Researcher: The target is a gamma-butyrobetaine hydroxylase-like N-terminal domain-containing protein: MSDAPANIRALQSEQILELTWENQAAVRIPYKHLRGECPCASCRNEWTGELILDPSTIRPDLKLEGMEPIGNYAIRLGWNDGHSSGLYTWETLERLALPFRG

The starting nanobody is: QVQLVESGGGLVQPGGSLRLSCAASGFSSYDVIVFDMGWFRQAPGQGLEAVAAIRVSDGSTYYADSVKGRFTISRDNSKNTLYLQMNSLRAEDTAVYYCAAHVLYKGPDFELERYWGQGTLVTVSS

Modelled complex:
């Protein structure tokens, strides 16, 4: 079971979410990747995992408007396109981070 | 530096009570948002278990099923202190108890940090 990162930074001008787990180097995930991989039912089929969201519709000026911890297992990300229904579990964040680790 | 310091642990007989405290200090004069504070525990050879939490904005609480009705979480805003009142203690409550907090620093960028105390040992034994 994955634990929460010790630190999460939203670098708004760079459009990057930076995550640091204990005893690991920080990893930087682009906003476009997080938005495009949003796990909510509007963006991804709950049953098949198939992407519903068209990646070409993701606005180039993405910003986070909020980050909210949910219990002890996830964060909710709110975007400036009005989308805020995505719950990213710590396991999901670790999986999404893998391609961006050195 | 931000610190969470637990106190109040010790040895108690089954059926007894203890009150844990967590003093929070070192939060700067910056405007910060504390989302939640809570208690976790770890028994020997086991993983961390979330015990109880309180959401700062509205005071709503969470309790693990194993402690519901026996433990009460509360917070004293004026002293930045979190409490856990533990009643009707059982042997399975034996663990190191940790205080934790999620804190968001809001500025041009966002920064979310999770802070932990060093833990306080609770032993329930006859």
């Amino acid at each position: 079971m994955s634990d929460a990162p010790a630190n999460i930074r939203a670098l708004q001008s760079e459009q990057i979410l930076e995550l640091t787990w204990e005893n690991q180097a920080a990893v930087r995930i682009p906003y476009k990747h997080l938005r495009g991989e949003c796990p909510c039912a509007s963006c991804r089929n709950e049953w098949t995992g198939e992407l519903i969201l068209d990646p070409s519709t993701i606005r180039p000026d993405l910003k986070l408007e909020g980050m909210e911890p949910i219990g002890n297992y996830a964060i909710r990300l709110g975007w400036n396109d009005g989308h805020s229904s995505g719950l990213y579990t710590w396991e999901t964040l670790e999986r999404l981070a893998l391609p961006f680790r050195g | 530096q931000v610190q969470l310091v637990e106190s109040g642990g010790g040895l108690v007989q089954p059926g007894g009570s203890l009150r844990l405290s967590c003093a929070a200090s070192g939060f700067s004069s910056y405007d910060v948002i504390v989302f939640d504070m809570g208690w976790f525990r770890q028994a020997p050879g086991q993983g961390l278990e979330a015990v109880a939490a309180i959401r700062v904005s509205d005071g709503s609480t969470y309790y693990a099923d194993s402690v519901k009705g026996r433990f009460t979480i509360s917070r004293d805003n004026s002293k930045n202190t979190l409490y856990l009142q533990m009643n009707s203690l059982r042997a399975e409550d034996t663990a190191v108890y940790y205080c934790a907090a999620h804190v968001l620093y809001k500025g041009p960028d966002f920064e979310l940090e999770r802070y932990w105390g060093q833990g306080t040992l609770v032993t329930v034994s006859s």

Where do they meet?

Modeller: Mostly along target strands Ala6 to Leu11 and Glu65 to Ile70. The nanobody's CDR3 pairs its backbone with the first, while its Phe35, Arg55, His102, Phe110 and Leu112 reach the second. Numbering runs sequentially along each chain, with no antibody scheme. All structures and binding changes here are computational predictions, not experimental observations.

Researcher: What does Pro108→Leu do in the nanobody's CDR3?

Modeller: It brings a large predicted loss, so proline stays. Pro108 only grazes target Gln12, yet the mutant cannot be placed reliably on the target. Proline restricts the backbone, so it may hold the loop in shape.

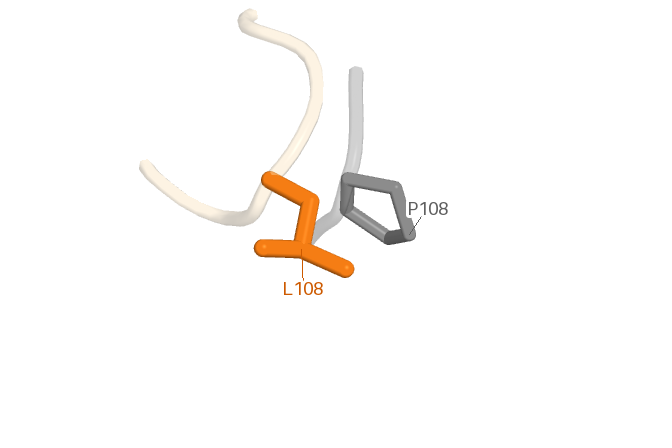
Pro108→Leu, with the old side chain gray and the new one orange; target residues, blue in other close-ups, are too distant to draw. The close-ups each come from a single predicted structure, whose polar contacts are dashed; the text goes by what most predictions agree on, which may be fewer bonds.

Researcher: And Glu113→Leu, further along CDR3?

Modeller: The mutant ranks about the same and is not kept. A hydrogen bond to target Asn7 gives way to packing against that residue, and nanobody Arg114 loses its backbone bond to target Ala6. The new packing may offset those losses.

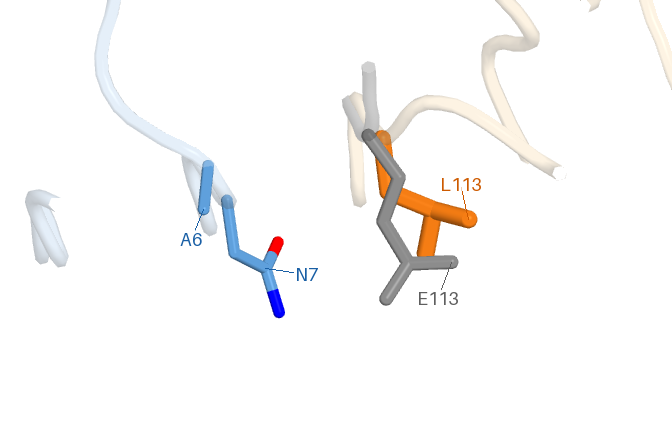
Glu113→Leu beside target Ala6 and Asn7.

Researcher: What about Phe35→Tyr in CDR1?

Modeller: Predicted affinity holds steady, and the parent stays. Both rings lie against target Glu68 and Pro69, and tyrosine adds a hydrogen bond to the backbone of target Met67. That bond may only repay the cost of taking a hydroxyl out of water.

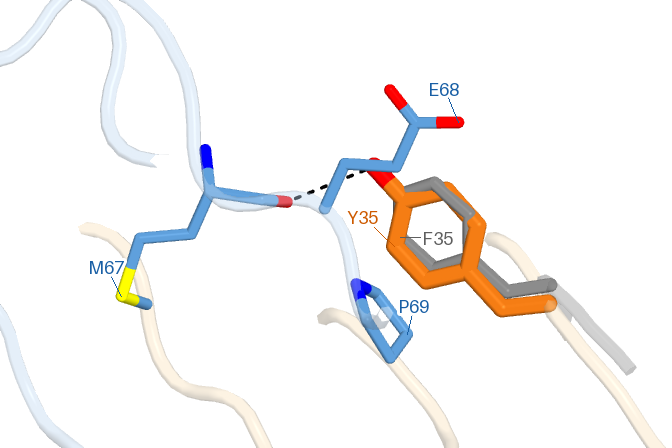
Phe35→Tyr with target Met67, Glu68 and Pro69.

Researcher: How does Phe110→Leu in CDR3 fare?

Modeller: It is predicted to improve binding and becomes the parent. Leucine keeps the backbone hydrogen bond with target Ala10 and still nestles among target Ala10, Leu64, Gly66 and Met67, giving up only Glu65. No added contact explains the gain; perhaps a smaller, flexible hydrophobic group fits between the strands more comfortably than a ring.

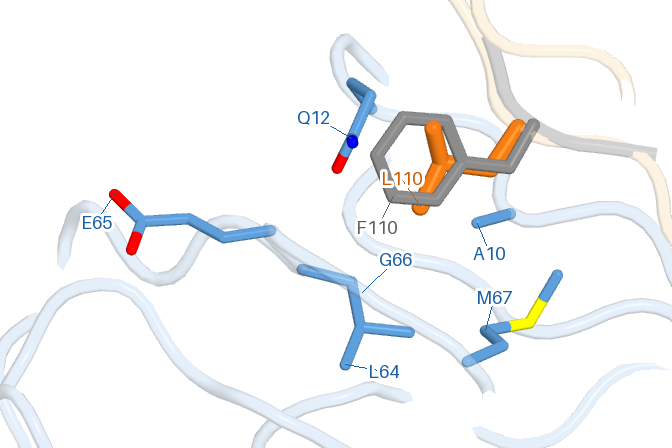
Phe110→Leu among target Ala10 and Leu64 to Met67.

Researcher: What happens with Asp36→Asn in CDR1?

Modeller: The ranking hardly moves, so aspartate stays. Charged or neutral, this residue only skims target Pro69 and Gly71. Nanobody Phe35 gains contact with target Met67, while Arg55 in CDR2 loses its salt bridge to target Glu68 and its hydrogen bond to the Pro69 backbone. Those bonds may be worth little, or be compensated here.

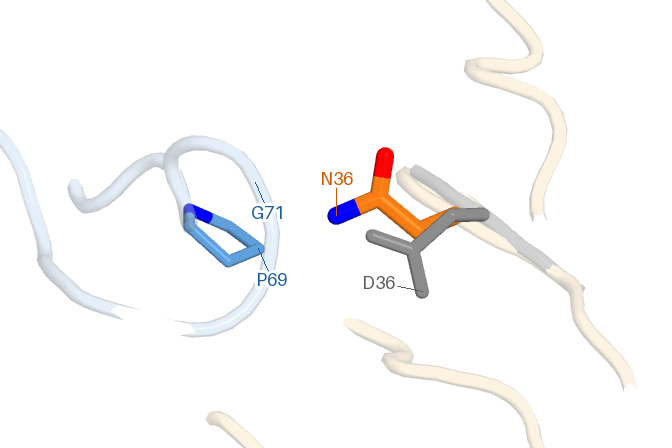
Asp36→Asn near target Pro69 and Gly71.

Researcher: And Phe35→Trp?

Modeller: This mutant is predicted to bind more weakly and is dropped. Tryptophan still covers target Glu68 and Pro69, but nanobody Arg55 loses its bond to the Pro69 backbone, and nanobody Leu110 loses contact with target Ala10 and Leu64. The bulkier double ring may push other parts of the interface out of place.

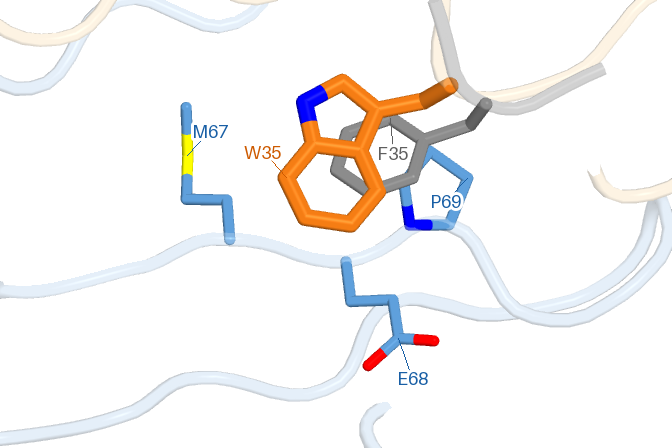
Phe35→Trp with target Met67, Glu68 and Pro69.

Researcher: What does Ile33→Val do, also in CDR1?

Modeller: Predicted binding is essentially unchanged, and the parent stands. Neither side chain touches the target consistently, which probably explains why trimming a carbon matters so little. Nanobody Phe35 picks up target Met67 without evident benefit.

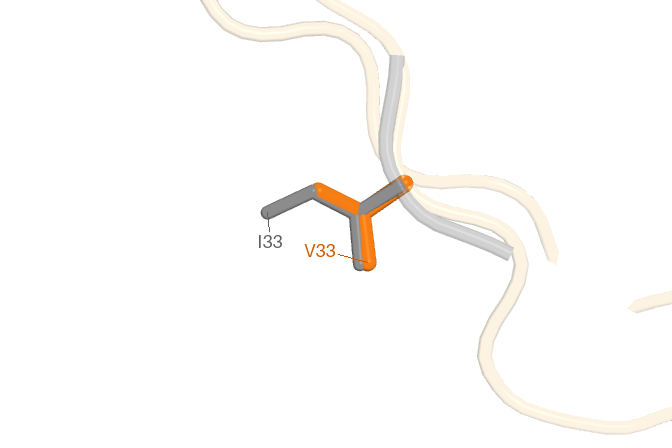
Ile33→Val, with no target residue near enough to draw.

Researcher: How about His102→Phe in CDR3?

Modeller: Predicted affinity rises, and the swap is carried forward. Histidine rests against target Pro69; phenylalanine also reaches target Ala4 and Trp90. A nonpolar ring plausibly suits these hydrophobic neighbours better than a polar imidazole. Meanwhile, nanobody Arg114 gains a hydrogen bond to the backbone of target Ala4, and nanobody Glu113 loses its bond to target Asn7.

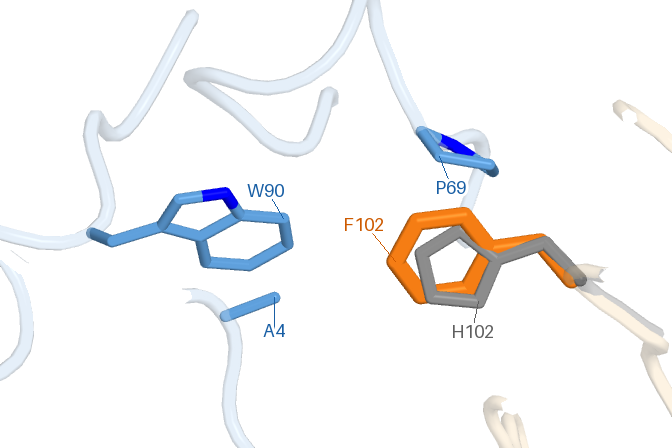
His102→Phe with target Ala4, Pro69 and Trp90.

Researcher: And Arg114→Asn, in the same loop?

Modeller: It ranks level with the parent and is not adopted. The salt bridge to target Asp3 and the bond to Ala4 go, but backbone pairing with Ala6 survives. Asparagine also leans on target Ala6 and bonds to the Pro5 backbone, while nanobody Glu113 re-engages target Asn7. The exchanges appear to balance.

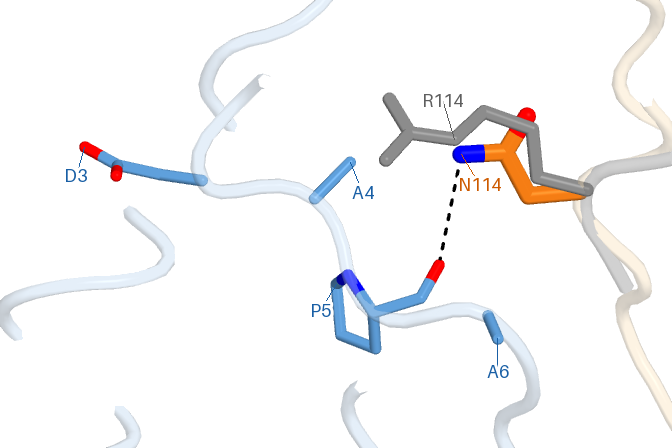
Arg114→Asn alongside target Asp3 to Ala6.

Researcher: What does Leu110→Val do?

Modeller: Predicted affinity falls sharply, so leucine stays. The backbone bond with target Ala10 remains, but the side chain retains only target Met67, losing Ala10, Leu64 and Gly66. Valine seems too short to fill this space.

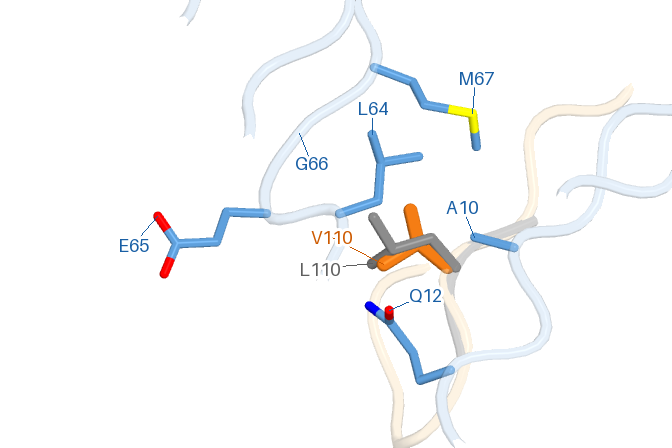
Leu110→Val among target Ala10 and Leu64 to Met67.

Researcher: And Leu110→Ala?

Modeller: That is predicted to impair binding, and it is set aside. Alanine keeps the backbone bond with target Ala10 but none of leucine's packing. Its predicted loss is nevertheless milder than valine's, which the contacts do not explain. Valine's branch next to the backbone may carry an extra cost.

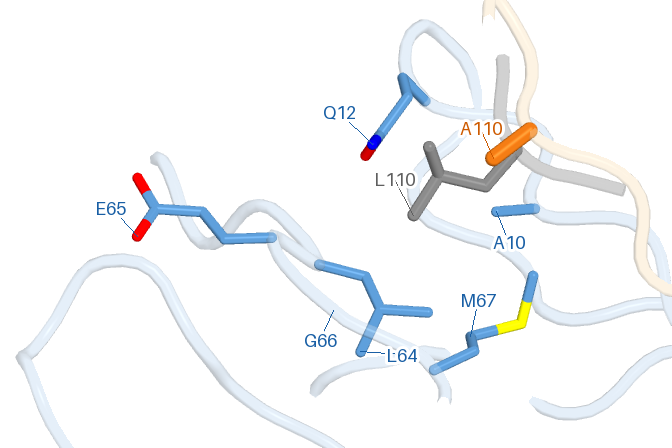
Leu110→Ala among target Ala10 and Leu64 to Met67.

Researcher: What happens with Glu113→Thr?

Modeller: The mutant ranks better and becomes the parent. Glutamate by now only brushes target Ala6 and Asn7, whereas threonine hydrogen-bonds to Asn7, although nanobody Arg114 loses its bond to target Ala4. Since leucine earlier matched a hydrogen-bonded glutamate, the bond may not be the whole reason. Threonine's preference for an extended backbone could also help.

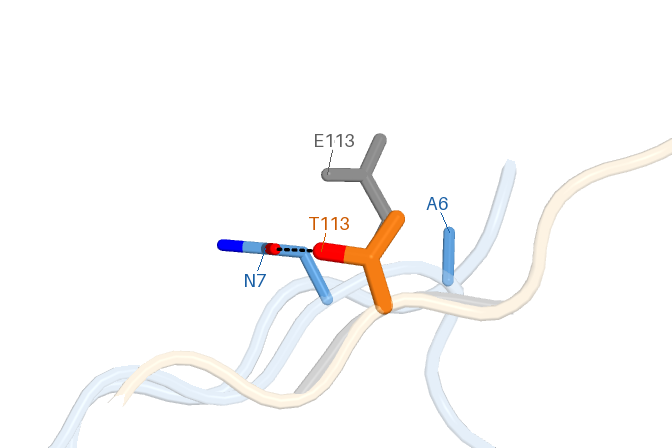
Glu113→Thr beside target Ala6 and Asn7.

Researcher: How does Leu112→Ile fare next door?

Modeller: It gives a predicted loss and is not kept. Backbone pairing with target Ile8 and contact with Pro69 persist, but the side chain trades target Ile8 for Met67, and nanobody Leu110 stops pressing on target Ala10. Nanobody Phe102 and Arg114 pick up target Ala4 without making up the difference. These side chains are isomers, so shape is the likely cause.

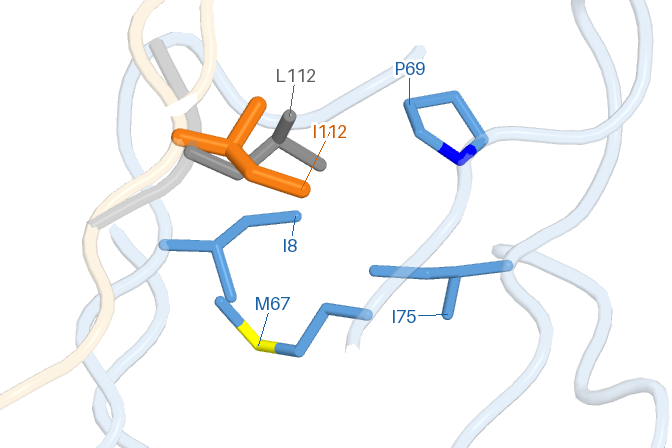
Leu112→Ile with target Ile8, Met67, Pro69 and Ile75.

Researcher: What about Leu104→Val in CDR3?

Modeller: It ranks far worse, and the parent stays. Either residue makes only glancing contact with target Met67. However, nanobody Leu112 loses its packing against target Ile8, even as nanobody Phe102 gains target Ala4. Leu104 may therefore act indirectly, bracing the loop.

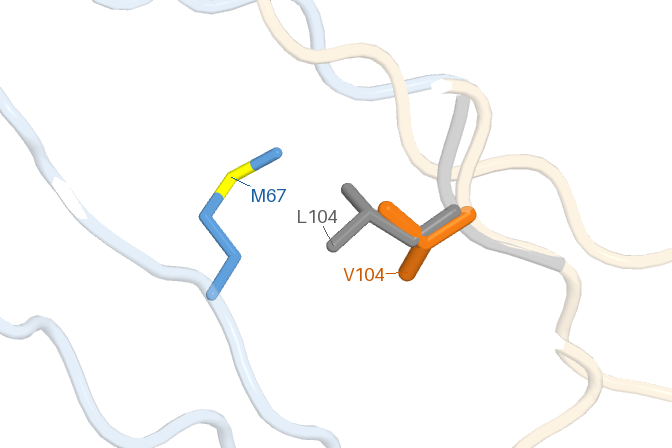
Leu104→Val near target Met67.

Researcher: And Asp109→Phe in CDR3?

Modeller: The mutant is predicted to bind much more weakly and is discarded. Aspartate lies against target Ala10 and Leu11 and hydrogen-bonds to the Gln12 backbone. Phenylalanine cannot make that side-chain bond and rests on target Arg9 instead, while nanobody Leu110 loses its packing with target Ala10. The loop seems to lose an anchor.

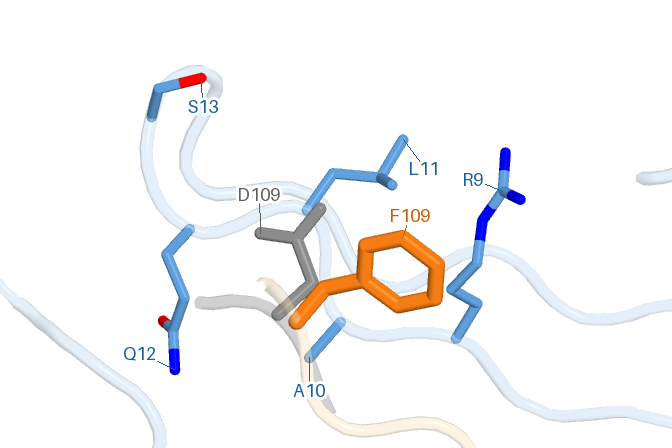
Asp109→Phe alongside target Arg9 to Ser13.

Researcher: What does Leu110→Val do now that the parent carries Thr113?

Modeller: Again there is a large predicted loss, and leucine is retained. Valine keeps the backbone bond with target Ala10, but of leucine's packing partners only target Met67 remains. The poor fit appears independent of the Thr113 swap.

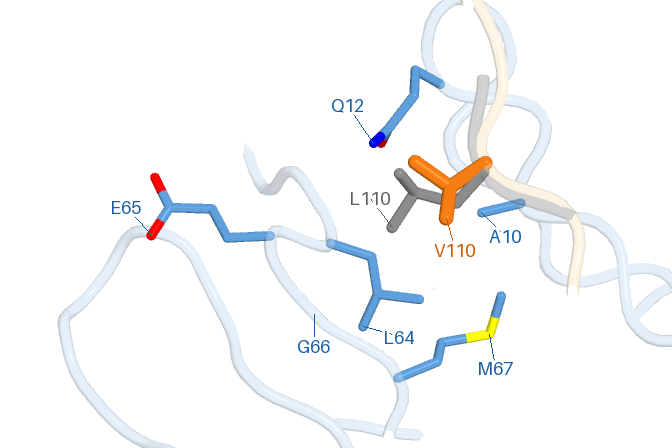
Leu110→Val with target Ala10 and Leu64 to Met67.

Researcher: How about Asp109→Leu?

Modeller: Predicted affinity falls steeply, so aspartate stays. Leucine loses the bond to target Gln12 and scarcely reaches Arg9, Ala10 and Leu11. Nanobody Leu110 exchanges packing with target Ala10 and Met67 for Glu65, and nanobody Phe102 gains target Ala4. Leucine branches much as aspartate does, which suggests that the missing polar group matters more than shape.

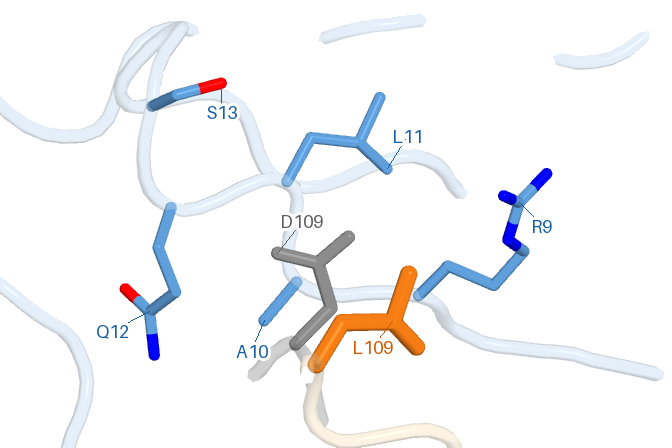
Asp109→Leu alongside target Arg9 to Ser13.

Researcher: And Phe35→Ile?

Modeller: It ranks about even, leaving the parent in place. Isoleucine keeps target Pro69 but loses Glu68, against which nanobody Arg55 now settles. Nanobody Phe40 meets target Asn72, and nanobody Arg114 bonds to the backbone of target Ala4. An aromatic ring seems optional here.

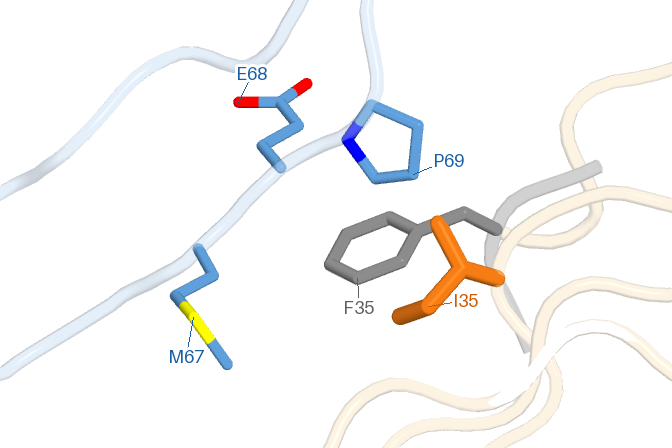
Phe35→Ile with target Met67, Glu68 and Pro69.

Researcher: Which design ranks best overall?

Modeller: The one carrying Phe110→Leu, His102→Phe and Glu113→Thr: QVQLVESGGGLVQPGGSLRLSCAASGFSSYDVIVFDMGWFRQAPGQGLEAVAAIRVSDGSTYYADSVKGRFTISRDNSKNTLYLQMNSLRAEDTAVYYCAAFVLYKGPDLELTRYWGQGTLVTVSS

It is predicted to bind far more tightly than the start, with moderate confidence in the modelled interface. Its Phe102 retains target Pro69, but the contacts with target Ala4 and Trp90 do not persist.

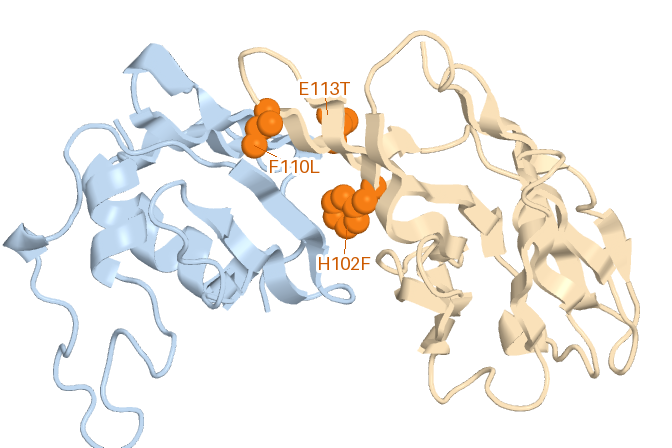
The final complex, with the target pale blue, the nanobody pale orange and the side chains changed from the start as orange spheres.

Researcher: So what does this target want from a binder?

Modeller: The predictions favor a CDR3 whose backbone pairs with target Ala6, Ile8 and Ala10, with leucines at nanobody positions 110 and 112 bridging to the stretch from target Leu64 to Pro69. They favor aspartate at 109 to bond with the backbone of target Gln12, threonine at 113 beside target Asn7, and a nonpolar ring at 102 against target Pro69. Nanobody Pro108 and Leu104 are worth keeping despite little direct contact, probably as loop supports.

Nanobody position 35 accepts phenylalanine, tyrosine or isoleucine, and positions 33, 36 and 114 tolerate the swaps discussed. The nanobody's Arg55 and Glu111 also contact the target, but no swap tests them. The predictions argue against tryptophan at 35, hydrophobic replacements at 109, leucine at 108, shorter side chains at 104 or 110, and isoleucine at 112.